Q: The target is bacterial ribosome-recycling factor, with this sequence: MNEREFLDDLSLKMLASVEHLSSELSSMRTNRAHAGLVSGLNIDYFGSSMKLSELGQISVSDGTMILIQLWDKSAVEMVSKEIESSDIGINPSIDGDTIRLVVPPLNEERRIELVKIVKKKSEDAKISIRNVRRNAMDEVKDLEKKGELSQDDSRRIQSDIQKNTDESIEEISQIAQNKENELMEV

The starting design is a 66-residue minibinder: SRERRAAEIQALIRRIRRIRELIIRLSARARSSSGSGGKRRKLIQKIERLKKRLQRLLAELIKVMQ

Computed backbone of the complex, before any changes:
């Protein structure tokens, strides 16, 4: 086994779980307007499903308004209608070449509900990390049992697996905490 | 709060460093690869995805620091 490549591939798998959580939480509605609320929204653009971020520039004004400037100016009305038909719960308005989304504040009941969702998604991400760790640990122990890794090498690699695991869990916890704080911001 | 913002900045710095280090190591592996062309191509695709994520994290860090 190539130890460096094994640990790099492990890091890549764990990072994928962390970044998947980050992506899911970025699309969740909060009191603050930011591009992540809409950037991954799938739009039917002339028969092709495209992300909104691929169709134009997304910016934020005044912390409560999302501004979308499409590369294809002729599509403003069509894309605005697609956004209106989506599940984001915000009615767009058109100002010239710009689509405007005003983000209304969340009530307390909805904020509490979303915090529960954040906690659930965070735990699912941690489970994914633990599965990656378990599979990696099993592989290393199997190679040691077969005599393909020394006991010393096996111990060192297992320590590095655990270190990657601890770092990934901490990142997940921080991402979740930041989102919970954002949701509870008045 | 200053404490909450400092924690956000430190978490972003750690994520950026982790991704940057991984990009460096995977890039070195791709350059020295004597394996099949398919493995190298997949590795380059992974590197490109990481570079895009790094750019987004750097932009987020700059925003939080303002």

How does it sit?

A: Its first helix lies across a helical, largely acidic face of the target, presenting several arginines, while its second helix reaches target L12, E19 and S22. Every structure and outcome here is computed, not measured.

Q: Would R to T at position 25 make the binder better?

A: Probably not; it looks worse. Binder R25, in the first helix, forms a salt bridge with target D8, despite lying near target R4. The candidate has no reliable pose, plausibly because short, neutral threonine cannot replace that bridge.

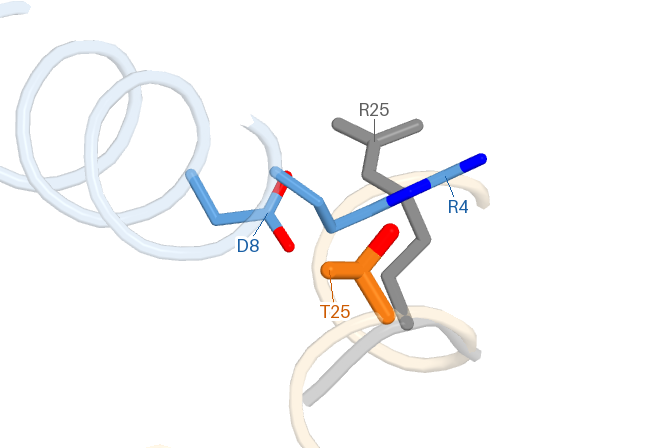
R25T overlaid on the baseline pose near target R4 and D8, with the old side chain gray, the new orange and target residues blue. These views use one predicted model apiece and draw its polar contacts as dashes; only those that persist from model to model count as bonds in the text.

Q: Is a candidate with R to K at position 4 and R to Y at 14 stronger or weaker?

A: Weaker, by prediction. In the first helix, binder R4 rests against target N181, and binder R14 grazes target E170. The candidate's placement is uncertain, and either mutation could be responsible.

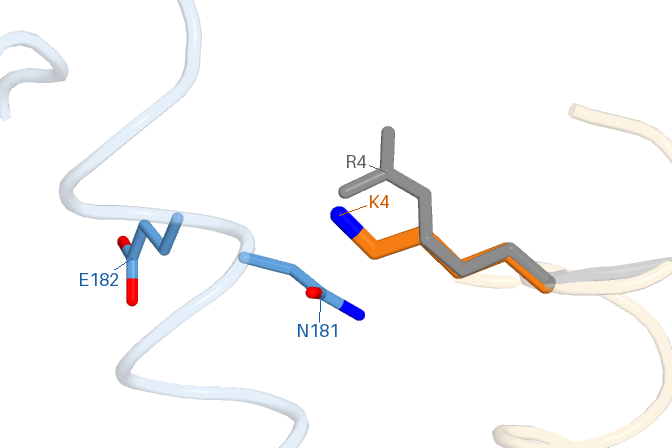
R4K overlaid on the baseline pose, with target N181 and E182.

Q: Imagine R to P at position 29 and R to N at 53. How does affinity compare?

A: Predicted affinity is lower. Binder R29 hydrogen-bonds to target E5's backbone and pairs with target D9; binder R53, in the second helix, engages target E19 and S22. No dependable pose emerges. Both salt bridges are forfeited, and proline may also distort the first helix.

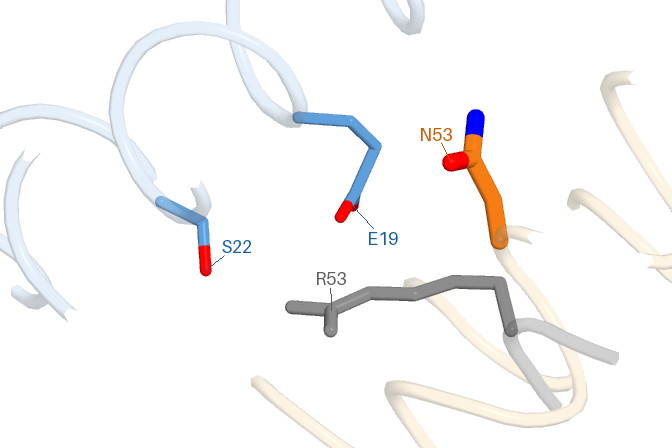
R53N beside target E19 and S22.

Q: Keep, cut or indifferent on R to M at position 18 with L to R at 26?

A: Cut; modelled binding worsens. Binder R18 hydrogen-bonds to target S168 and pairs with target E171, while binder L26, further along the first helix, only brushes target D8. The pose is unresolved, but methionine's lack of charge is a reasonable suspect.

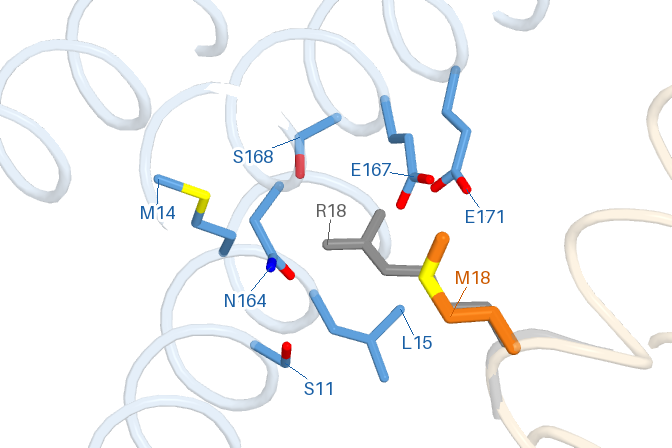
R18M overlaid on the baseline pose, near target N164, E167, S168 and E171.

Q: With E to M at position 8 and R to N at 25, does binding stay the same?

A: No, it is expected to decrease. Binder E8, in the first helix, lies against target N178. The candidate cannot be placed reliably. Asparagine, like threonine, removes binder R25's charge opposite target D8, though the methionine may contribute.

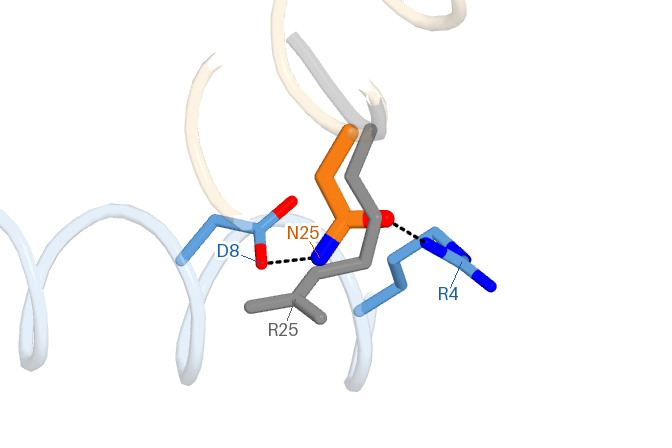
R25N beside target R4 and D8.

Q: Would L to K at position 22 and K to I at 46 help?

A: Probably not; the prediction is worse. Binder L22 sits against target D8 and L12, and binder K46 reaches that same leucine from the second helix. With no trustworthy pose, one guess is that lysine at 22 puts charge where nonpolar packing is needed.

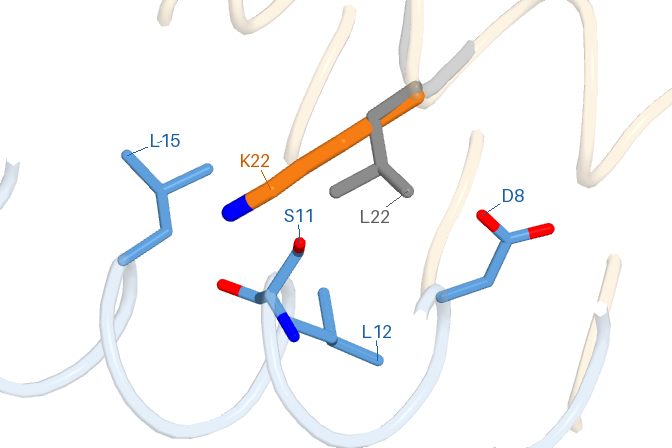
L22K overlaid on the baseline pose, with target D8, S11, L12 and L15.

Q: Stronger or weaker with A to V at position 11 and R to M at 18?

A: Weaker in the model, with no settled pose. Binder A11, in the first helix, touches target Q174. Both candidates lacking binder R18 fall behind, suggesting its polar contacts matter, although neither isolates that mutation.

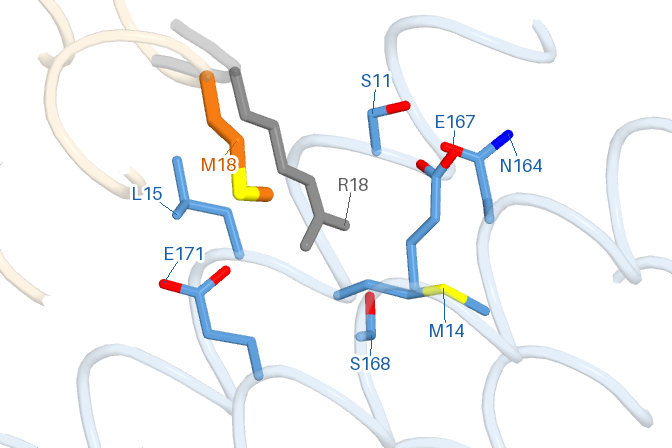
R18M near target L15, N164, E167, S168 and E171.

Q: How does affinity compare with E to R at position 8 and R to E at 29?

A: It is computed to be lower, and the placement is unclear. Binder position 8 starts against target N178, while position 29 faces target E5 and D9. Glutamate at 29 would plausibly turn attraction into repulsion, obscuring any effect at 8.

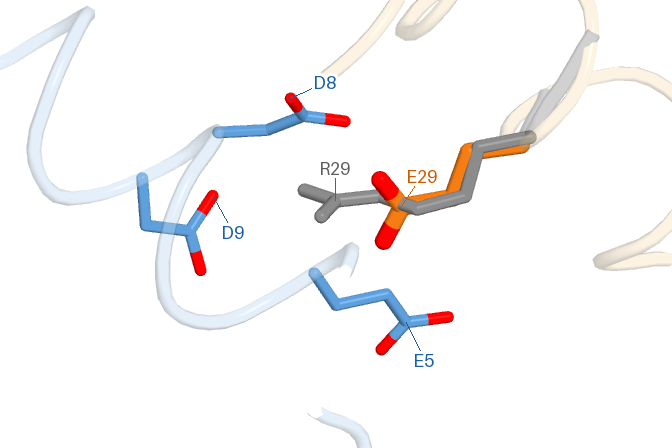
R29E overlaid on the baseline pose, with target E5, D8 and D9.

Q: What is the call on M to K at position 65?

A: Keep; predicted binding improves, making this the baseline. Neither residue, at the end of the binder's second helix, holds a steady target contact, and binder R53 loses its hydrogen bond to target S22. The contacts do not explain the gain.

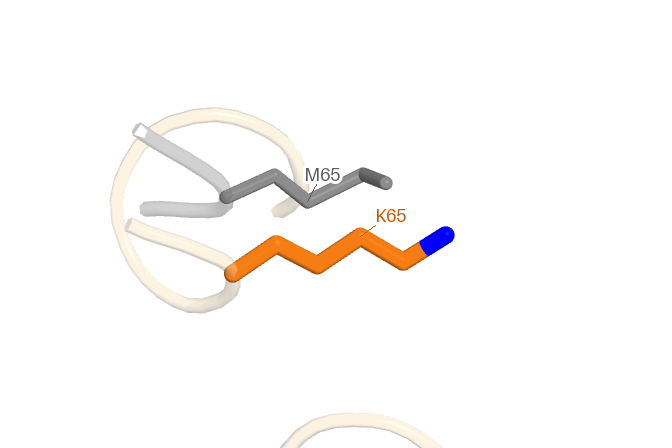
M65K, with no target residue close enough to draw.

Q: If E to K at position 8 and R to A at 53 are the only differences, is binding unchanged?

A: No, it is predicted to increase, and both carry forward. Binder K8 still rests on target N178. Binder A53 touches target E19 without the former salt bridge, and binder A11 slips from target Q174. Lysine may suit the acidic surroundings, but the credit cannot be divided. The bridge from 53 appears dispensable here.

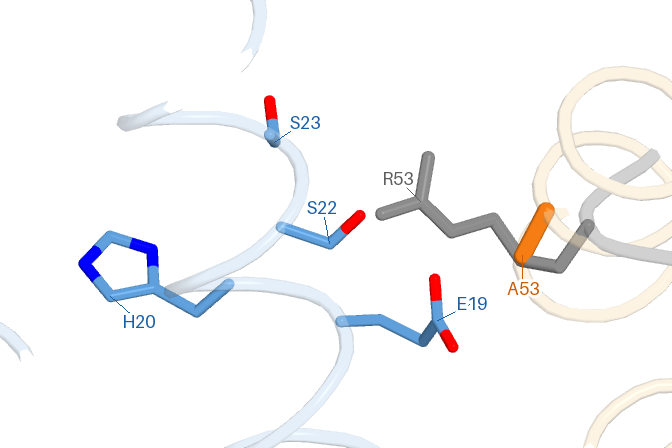
R53A beside target E19, H20, S22 and S23.

Q: Would Q to R at position 10 and E to Q at 60 improve it?

A: Probably not; it looks worse, so the baseline stays. Binder position 10, in the first helix, has no lasting target contact either way. Position 60, in the second, goes from none to grazing target S22. That leaves the decline unexplained.

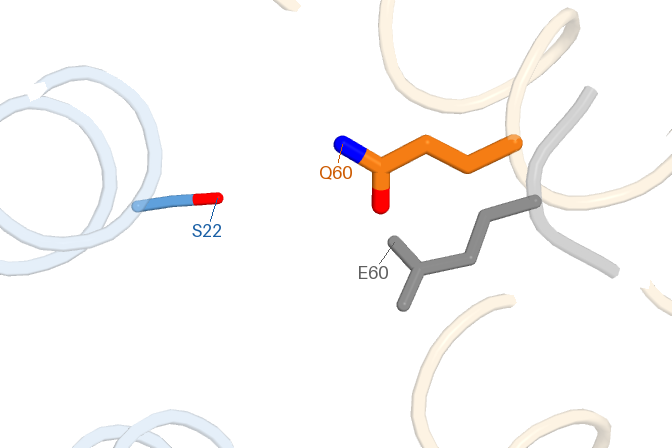
E60Q beside target S22.

Q: Is A to T at position 11 with R to L at 15 stronger or weaker?

A: Stronger, as modelled, and both join the baseline. Binder T11 trades alanine's faint touch on target Q174 for a hydrogen bond to target N178. At 15, also in the first helix, arginine's contacts with target E19, S22, E171 and I175 give way to leucine packing against target V18.

Meanwhile, binder K8 leaves target N178 for a salt bridge with target E182, and binder R56 gains target S22 and S23. The new hydrogen bond, nonpolar fit and rearrangement may all contribute.

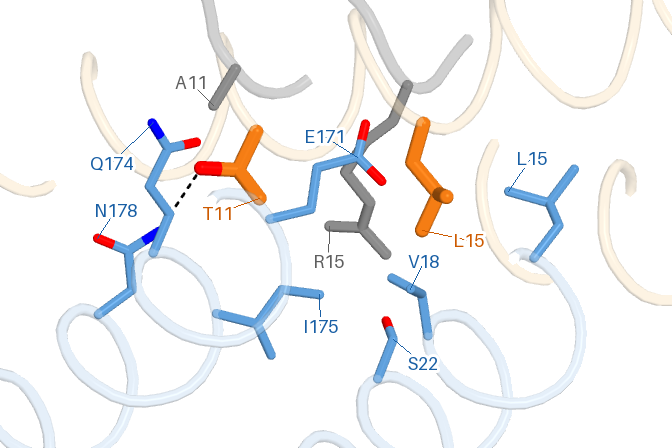
R15L and A11T, with target residues including V18, S22, Q174 and N178.

Q: Imagine K to H at position 8 and L to Y at 22. What happens to affinity?

A: Predicted affinity is far lower, with no convincing pose. Mostly neutral histidine would likely lose binder K8's bridge to target E182, while tyrosine may crowd the site binder L22 fills against target D8 and L12.

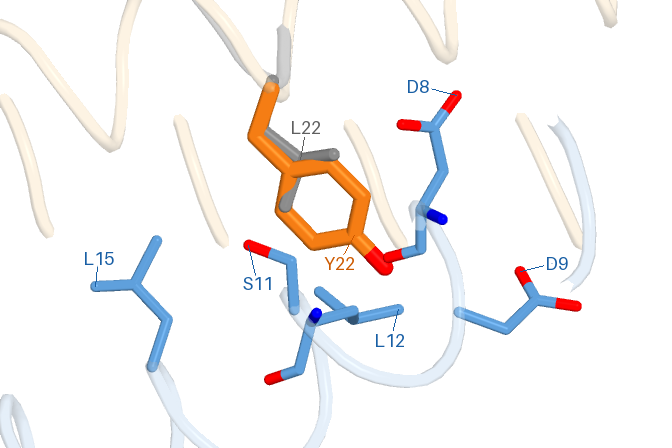
L22Y overlaid on the baseline pose, with target D8, D9, S11, L12 and L15.

Q: Keep, cut or indifferent on K to D at both 46 and 63?

A: Keep both; computed binding improves. In the second helix, binder D46 retains lysine's contact with target L12. Binder D63 only skims target loop residue H34, losing lysine's hydrogen bond. Binder R4 gains contact with target E185. These shifts offer no clear explanation, though trimming the binder's large positive charge might help.

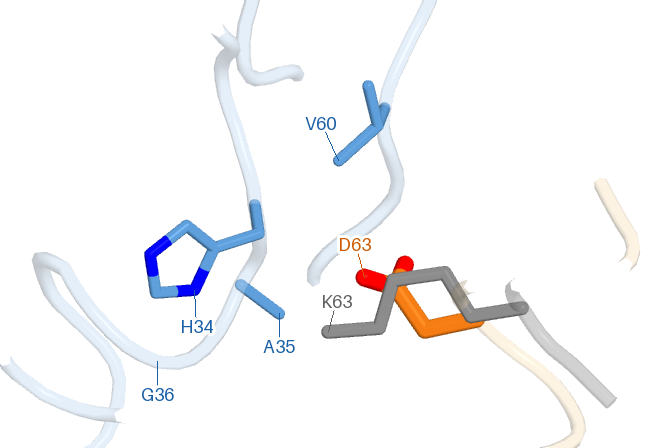
K63D beside target H34, A35, G36 and V60.

Q: With R to D at position 4 and R to K at 14, does binding remain the same?

A: Yes, about the same by prediction, so the baseline stands. Binder D4 gives up arginine's contact with target N181 and bridge to target E185, placing like charges together. Binder K14 touches target E171 more lightly than arginine does. A new hydrogen bond from binder S1's backbone to target E185 may compensate.

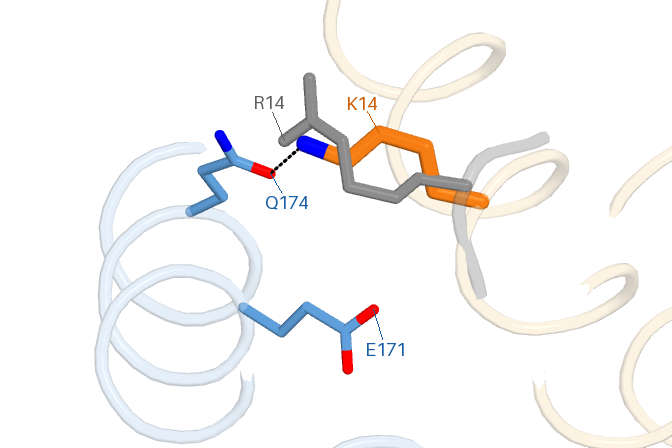
R14K beside target E171 and Q174.

Q: Which design is best overall?

A: The one carrying E8K, A11T, R15L, K46D, R53A, K63D and M65K, with a confidently modelled interface and predicted binding far better than the start: SRERRAAKIQTLIRLIRRIRELIIRLSARARSSSGSGGKRRKLIQDIERLKKALQRLLAELIDVKQ

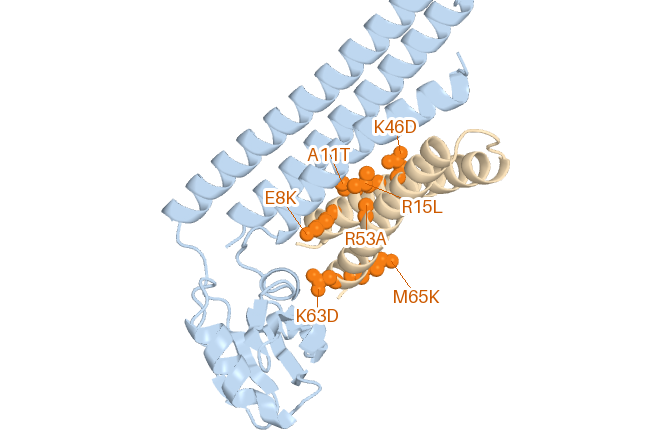
The final complex, with the target pale blue, the binder pale orange and the changed side chains as orange spheres.

Q: What does this target want from a binder?

A: The predictions favor positive side chains meeting its acidic groups: binder K8 at target E182, R18 at target E167 and E171, R25 at target D8, R29 at target E5 and D9, and R56 at target E19. Between these they favor nonpolar packing, with binder L15 on target V18, and binder I19, L22 and L50 around target L12 and L15. Binder T11 adds a small hydrogen-bonding group at target N178.

They argue against removing the arginines at binder positions 18, 25 and 29, or putting a charged or aromatic residue at 22, although only 25 is tested alone. Positive charge is not favored everywhere: the best design does without it at 15, 46, 53 and 63.